The nanobody in this run covers a mixed surface on a DUF4912 domain-containing protein from Clostridium: a helical stretch with both charged and oily side chains, several neighbouring strands, and a loop near the N-terminus. All structures and binding effects described here are model predictions, not experimental findings.

The target sequence is: MTQYEKSNIVLMVQSAHVVFCYYNISPMTIKEFEDIYGQDSWRNSKPILKVYEVKDGITKEIETIHLDSFADNWYINLKESNLNVFVKLGRLLPTGKLVFIAASNNVTTPRDTESENIEVHYINIRGNRLD

The starting nanobody is: QVQLQESGGGLVQAGGSLRLSCAASGRALSSFTMGWFRQAPGKEREFVAAIEWSTGFTYDADSVKGRFAISRDNAKNTVYLQMNSLKPEDTAVYYCAASRLFDPTNPRKGFRYWGQGTQVTVSS

This is the structural model for those sequences.
């Protein structure tokens, strides 16, 4: 498996209310996207991160994040603790169509009483939107 | 490249059950969405179900929701379609497919790797 062929996104727990992801987009993903949606469609699309909660076997979308076009990582703030979550990386076309290109592993954040109480100050120097 | 081989099709009576299998070879599936499609004579190929390999998250077409279930087995690199409460309208060639991209509003678009298909015939 080469990095030219596989895009990925990895999700990690930072605290009870913060998860971190990093992602890599393969050249093959971009090529396949443009074969389907047209030349220049990749650069004309915008990156989206969707956050999902899994509870009792049911998956719910809980957040949409509009990513910085040049970012390759993102800190995500969660309103609740003790969540089982994963994320999906997508591209939003000018037509409003959302195409998913990668999905992460699942993680479970600790309860507030179980979390490592790491002060979340300036850990993320990127412009994340806080909920 | 991903190579896909369906199996498990056949003749079954209405109300019966059948399990289709799709063995994948050539690559790990961790970055793929796997899908099942079907095509009846004279009709366009239609979406049945999809599964994201990494998360296990599934999508079902309304026409089969509650009756069909897609699943996968990581160790065997295999995708399954469990079909229950079969109706004559389910008669079709069933195709396994794979894609790095997935558009839930137009699931057929983007699937680039296809098996040869397996015939399912539901008799009344």
């Amino acid at each position: 498996m080469t990095q030219y062929e596989k895009s990925n996104i990895v999700l990690m727990v930072q605290s009870a209310h913060v998860v971190f992801c990093y992602y890599n987009i393969s050249p093959m993903t971009i090529k396949e996207f443009e074969d389907i949606y047209g030349q220049d469609s990749w650069r004309n699309s915008k990156p989206i991160l969707k956050v999902y909660e899994v509870k009792d076997g049911i998956t719910k979308e809980i957040e949409t994040i509009h990513l910085d076009s040049f970012a390759d990582n993102w800190y995500i703030n969660l309103k609740e603790s003790n969540l089982n979550v994963f994320v999906k990386l997508g591209r939003l076309l000018p037509t409003g169509k959302l195409v998913f290109i990668a999905a992460s592993n699942n993680v479970t954040t600790p309860r507030d009483t179980e979390s490592e109480n790491i002060e979340v100050h300036y850990i993320n120097i990127r412009g994340n939107r806080l909920d | 490249q991903v190579q896909l081989q369906e199996s498990g099709g056949g003749l079954v009576q209405a109300g019966g059950s059948l399990r289709l299998s799709c063995a994948a070879s050539g690559r790990a599936l961790s970055s793929f969405t796997m899908g099942w499609f079907r095509q009846a004579p004279g009709k366009e190929r239609e979406f049945v179900a999809a599964i994201e390999w990494s998360t296990g998250f599934t999508y079902d077409a309304d026409s089969v929701k509650g009756r069909f279930a897609i699943s996968r087995d990581n160790a065997k690199n295999t995708v399954y379609l469990q079909m229950n409460s079969l109706k004559p309208e389910d008669t079709a060639v069933y195709y396994c497919a794979a894609s790095r991209l997935f558009d839930p509003t137009n699931p057929r678009k983007g699937f680039r790797y296809w098996g040869q298909g397996t015939q399912v015939t539901v008799s009344s």

Positions are numbered sequentially along each chain, without an antibody numbering scheme. Each candidate makes one substitution in the reference, the best design so far.

How does the candidate with L to Q at position 101 bind compared with the reference? It is predicted to bind far more weakly. L101, in CDR3, nestles against the target's E32, F33 and I101, whereas the glutamine version has no reliable placement. A polar amide probably suits this largely oily spot poorly, and leucine stays.

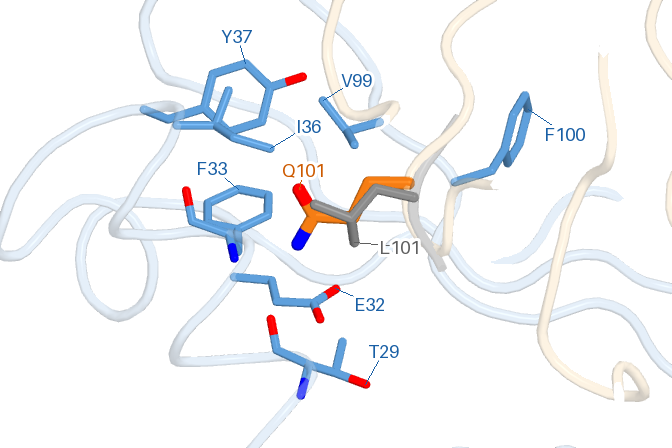
L to Q at position 101, overlaid on the reference pose near target E32, F33 and I36, with the old side chain gray, the new one orange and target residues blue. In every panel, a dashed line is a polar contact in that particular model; the text counts only contacts that most of the models share.

Is Y to W at position 113 likely to gain or lose affinity? Likely neither: predicted affinity holds about level. This CDR3 tyrosine only grazes the target's E32, and so does tryptophan. The larger ring finds nothing more to hold, and the reference is unchanged.

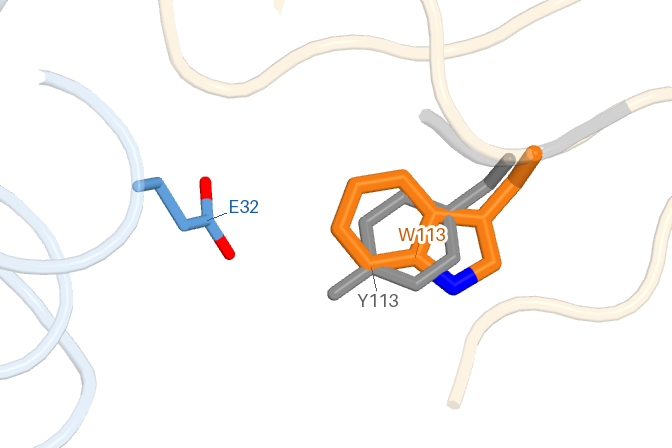
Y to W at position 113, beside target E32.

Is D to V at position 103 a help, a hindrance or neither? A major hindrance, by prediction. D103 in CDR3 lies against the target's K97 and forms a salt bridge with it. Valine cannot pair with that charge, which may be why the modelled complex becomes uncertain. Aspartate is kept.

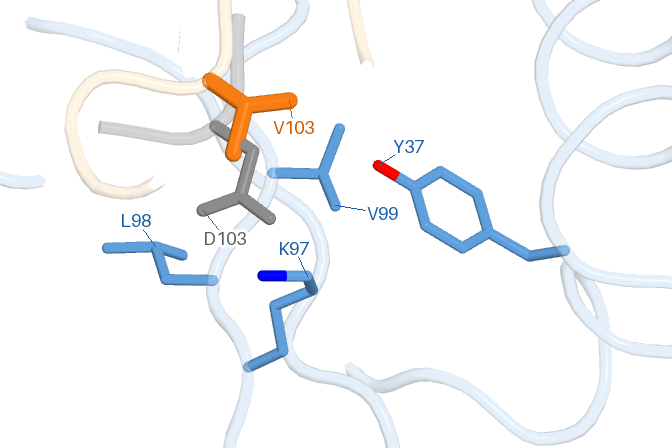
D to V at position 103, with target Y37, K97 and V99.

What does E to Q at position 52 do to binding? The candidate is predicted to bind more weakly than the reference. E52 in CDR2 rests on the target's K88 and forms a salt bridge with it, while glutamine touches target A103 instead. The two side chains are nearly the same size, so the missing charge is the likely cause. The substitution is dropped.

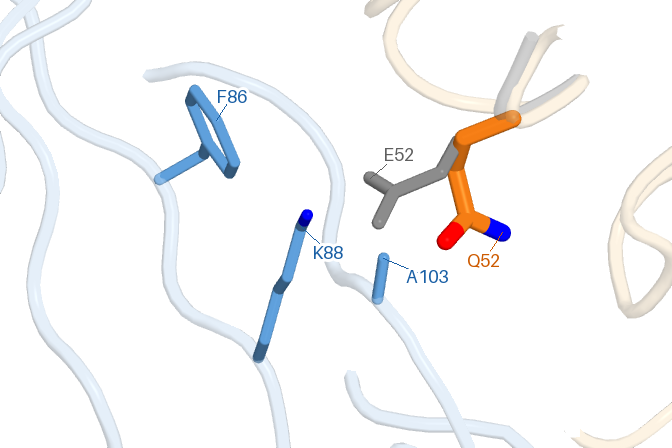
E to Q at position 52, with target F86, K88 and A103.

Should we expect S to D at position 31 to raise or lower affinity? A gain is predicted. S31 in CDR1 leans on the target's K6. Aspartate keeps that contact and adds a hydrogen bond to the backbone of target S7. A negative charge may also be welcome beside a lysine, although no salt bridge appears. This candidate becomes the reference.

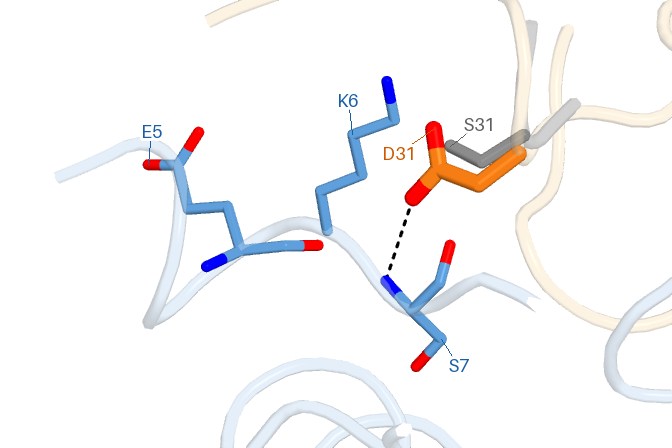
S to D at position 31, with target E5, K6 and S7.

What is the verdict on R to H at position 112? It is a large predicted hindrance. In the reference, this CDR3 arginine touches the target's E32 and forms a salt bridge with its D35, despite the like charge of target K31 nearby. With histidine, no dependable binding arrangement emerges. Shorter and mostly neutral, it probably cannot serve this acidic patch, so arginine remains.

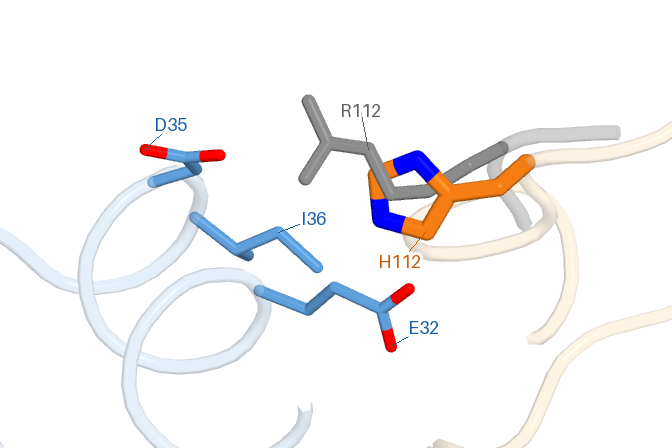
R to H at position 112, with target E32, D35 and I36.

How does D to N at position 103 compare with the reference? Predicted binding is much weaker. Asparagine has nearly the shape of aspartate and can still form hydrogen bonds, but it cannot make the salt bridge to target K97, and the docking again becomes uncertain. Together with the valine result, this suggests that the charge itself matters. D103 stays.

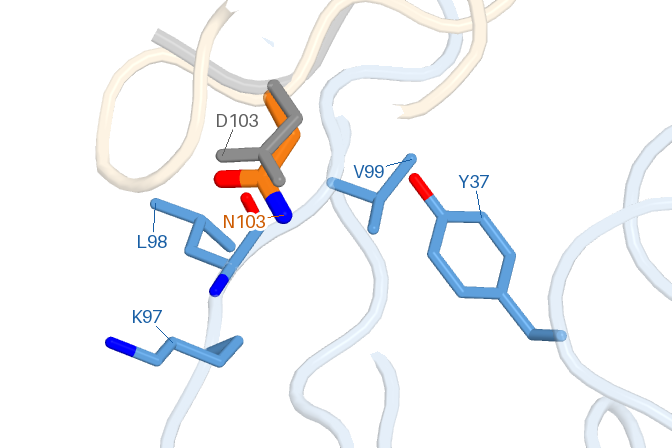
D to N at position 103, with target Y37, K97 and V99.

Is affinity likely to rise or fall with F to N at position 57? It is predicted to fall sharply. F57 in CDR2 lays its ring against the target's T59 and F86. Small, polar asparagine offers no comparable surface, a plausible reason why the candidate cannot be placed with confidence. It is set aside.

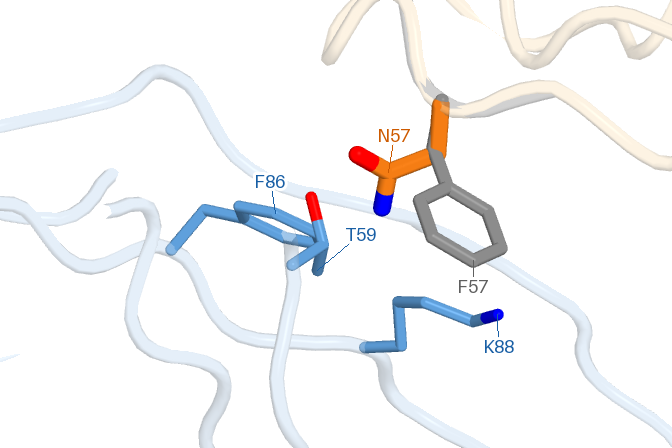
F to N at position 57, overlaid on the reference pose near target T59, F86 and K88.

Does F to W at position 57 help, hinder or make no difference? It hinders badly in the prediction. Tryptophan is aromatic too, yet the phenylalanine's fit against target T59 and F86 gives way to an unreliable complex. The double ring may be too bulky for the site, and the reference stands.

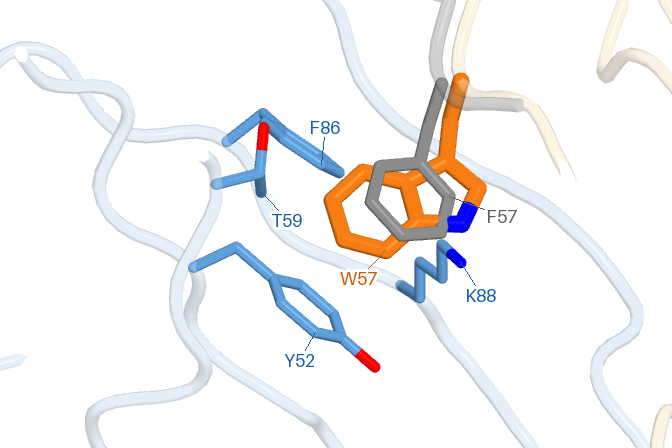
F to W at position 57, with target Y52, T59 and F86.

How well does the candidate with R to L at position 27 bind? Far more weakly than the reference, according to the model. R27 in CDR1 only brushes the target's E5 and K6 at this stage, and leucine makes no lasting contact. Elsewhere, binder R100 loses its hydrogen bond to the backbone of target E5 and its contact with M28, and binder Y113 loses a hydrogen bond to target E32. The arginine's own light contacts do not explain so large an effect, which may be indirect. R27 is retained.

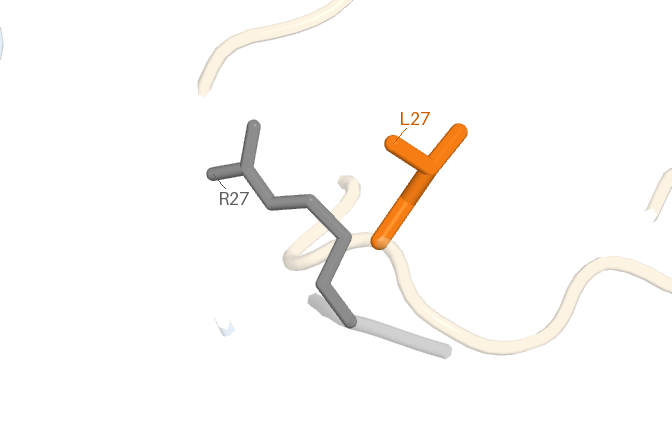
R to L at position 27, with the earlier binder overlaid on the new pose and no target residue close enough to draw.

Would F to M at position 57 gain or lose affinity? A large loss is predicted. Methionine still meets target T59 and F86, and even reaches target Y52. However, binder S54 loses its hydrogen bond to the backbone of target A103, while binder R100 and D103 lose their close contact with target M28 and K97, respectively. All the replacements tried here suggest that phenylalanine's particular size and flat shape help seat the nanobody, so it stays.

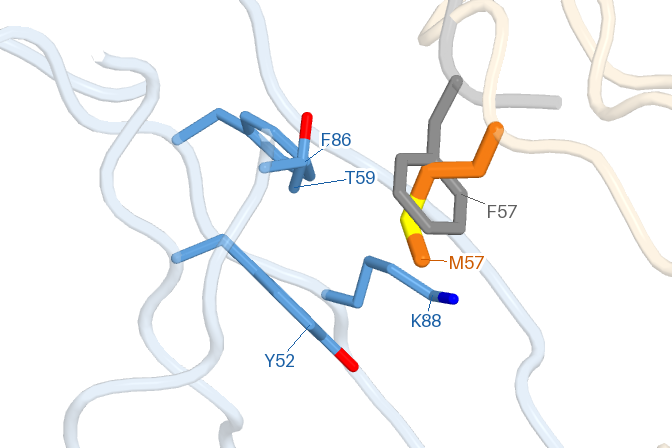
F to M at position 57, with target Y52, T59 and F86.

Is E to D at position 52 a help or a hindrance? A predicted help. Aspartate gives up glutamate's snug contact with target K88 but keeps the salt bridge. Read alongside the glutamine result, this points to charge as the important feature. The contacts do not explain the gain, though a shorter side chain may have less flexibility to give up on binding. D52 joins D31 in the new reference.

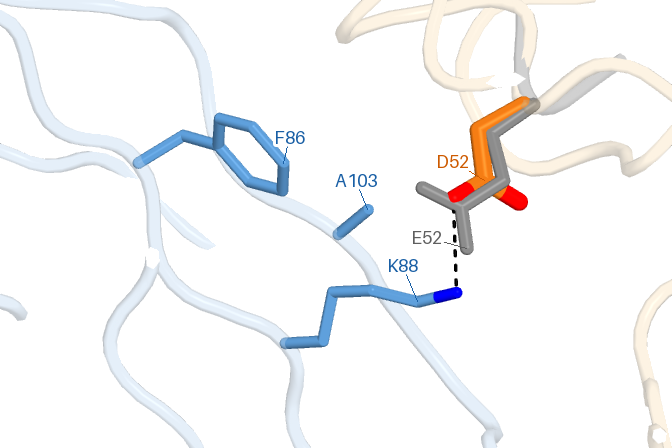
E to D at position 52, with target F86, K88 and A103.

How does binding change with G to W at position 110? It is predicted to be far weaker than in the reference. G110 in CDR3 just skims the target's I36, and tryptophan leaves the nanobody without a convincing placement. The big ring may collide with the helix, or the loop may need glycine's backbone freedom. Glycine is kept.

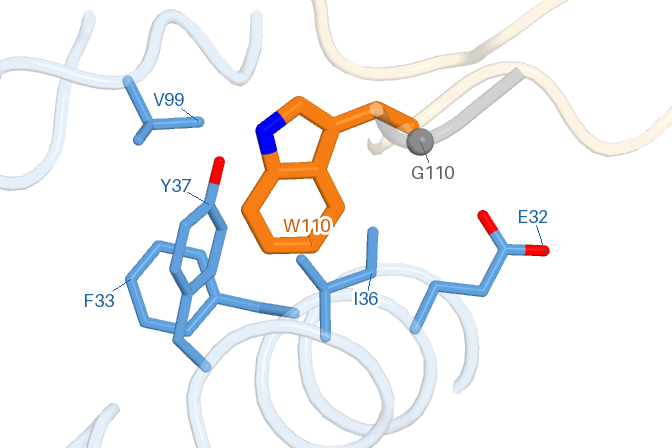
G to W at position 110, overlaid on the reference pose near target E32, F33, I36 and Y37.

Is S to F at position 54 likely to win affinity or cost it? The predicted cost is large. In CDR2, S54 hydrogen-bonds to the backbone of target A103 and S104. Phenylalanine has no hydroxyl and needs much more room, either of which could account for its uncertain docking. Serine remains.

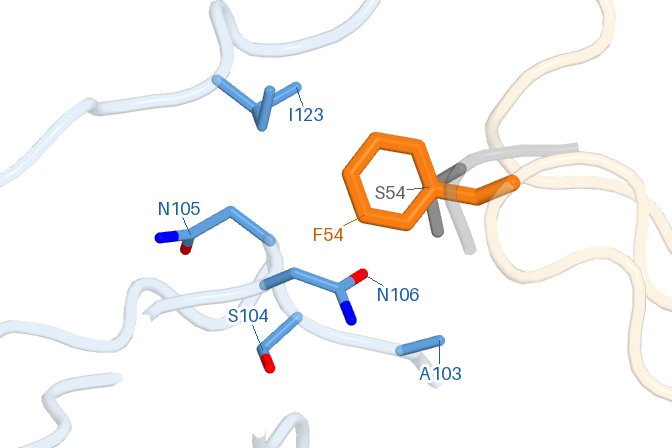
S to F at position 54, with target A103, S104 and N106.

And F to Y at position 102: help, hindrance or neither? A help, the model predicts. This CDR3 residue makes a backbone-to-backbone hydrogen bond with the target's F100, and tyrosine preserves it while also settling against that residue. Elsewhere, binder D103 gains a hydrogen bond to target Y37, and binder D31 loses its bond to the S7 backbone. The benefit may come from a subtle reseating of CDR3, since no hydrogen bond appears for the new hydroxyl. The substitution is carried forward.

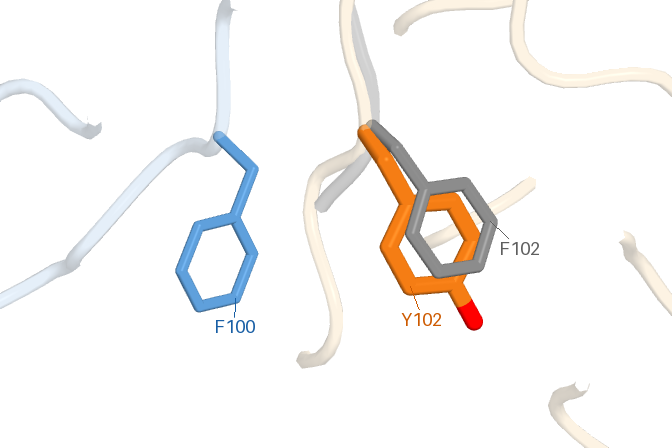
F to Y at position 102, beside target F100.

The best design overall combines S to D at position 31, E to D at position 52 and F to Y at position 102. It is predicted to bind far better than the starting nanobody, with a confidently modelled interface.

Its sequence is: QVQLQESGGGLVQAGGSLRLSCAASGRALSDFTMGWFRQAPGKEREFVAAIDWSTGFTYDADSVKGRFAISRDNAKNTVYLQMNSLKPEDTAVYYCAASRLYDPTNPRKGFRYWGQGTQVTVSS

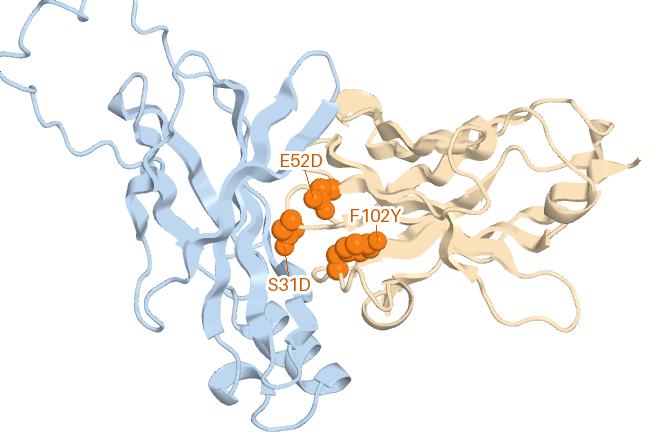
The final complex, with the target pale blue, the binder pale orange and the side chains that differ from the start as orange spheres.

So what does this target want from a binder? The predictions favor acidic side chains facing its lysines: aspartate at binder position 52 for K88, at 103 for K97, and at 31 beside K6. They favor arginine at 112 for the acidic E32 and D35 on the target's helix. Binder R100 also pairs with E32, though it was never varied.

Shape matters alongside charge. The models prefer leucine at 101 against target F33 and I101, phenylalanine at 57 against target T59 and F86, and tyrosine at 102 along target F100. A small serine at 54 suits the backbone of target A103 and S104.

The predictions argue against neutralizing the salt bridges, making position 101 polar, replacing F57 or putting large rings at 54 and 110. Light contact is no guarantee that a position is free to change: 113 accepts tryptophan without benefit, but the models strongly favor keeping R27 and G110.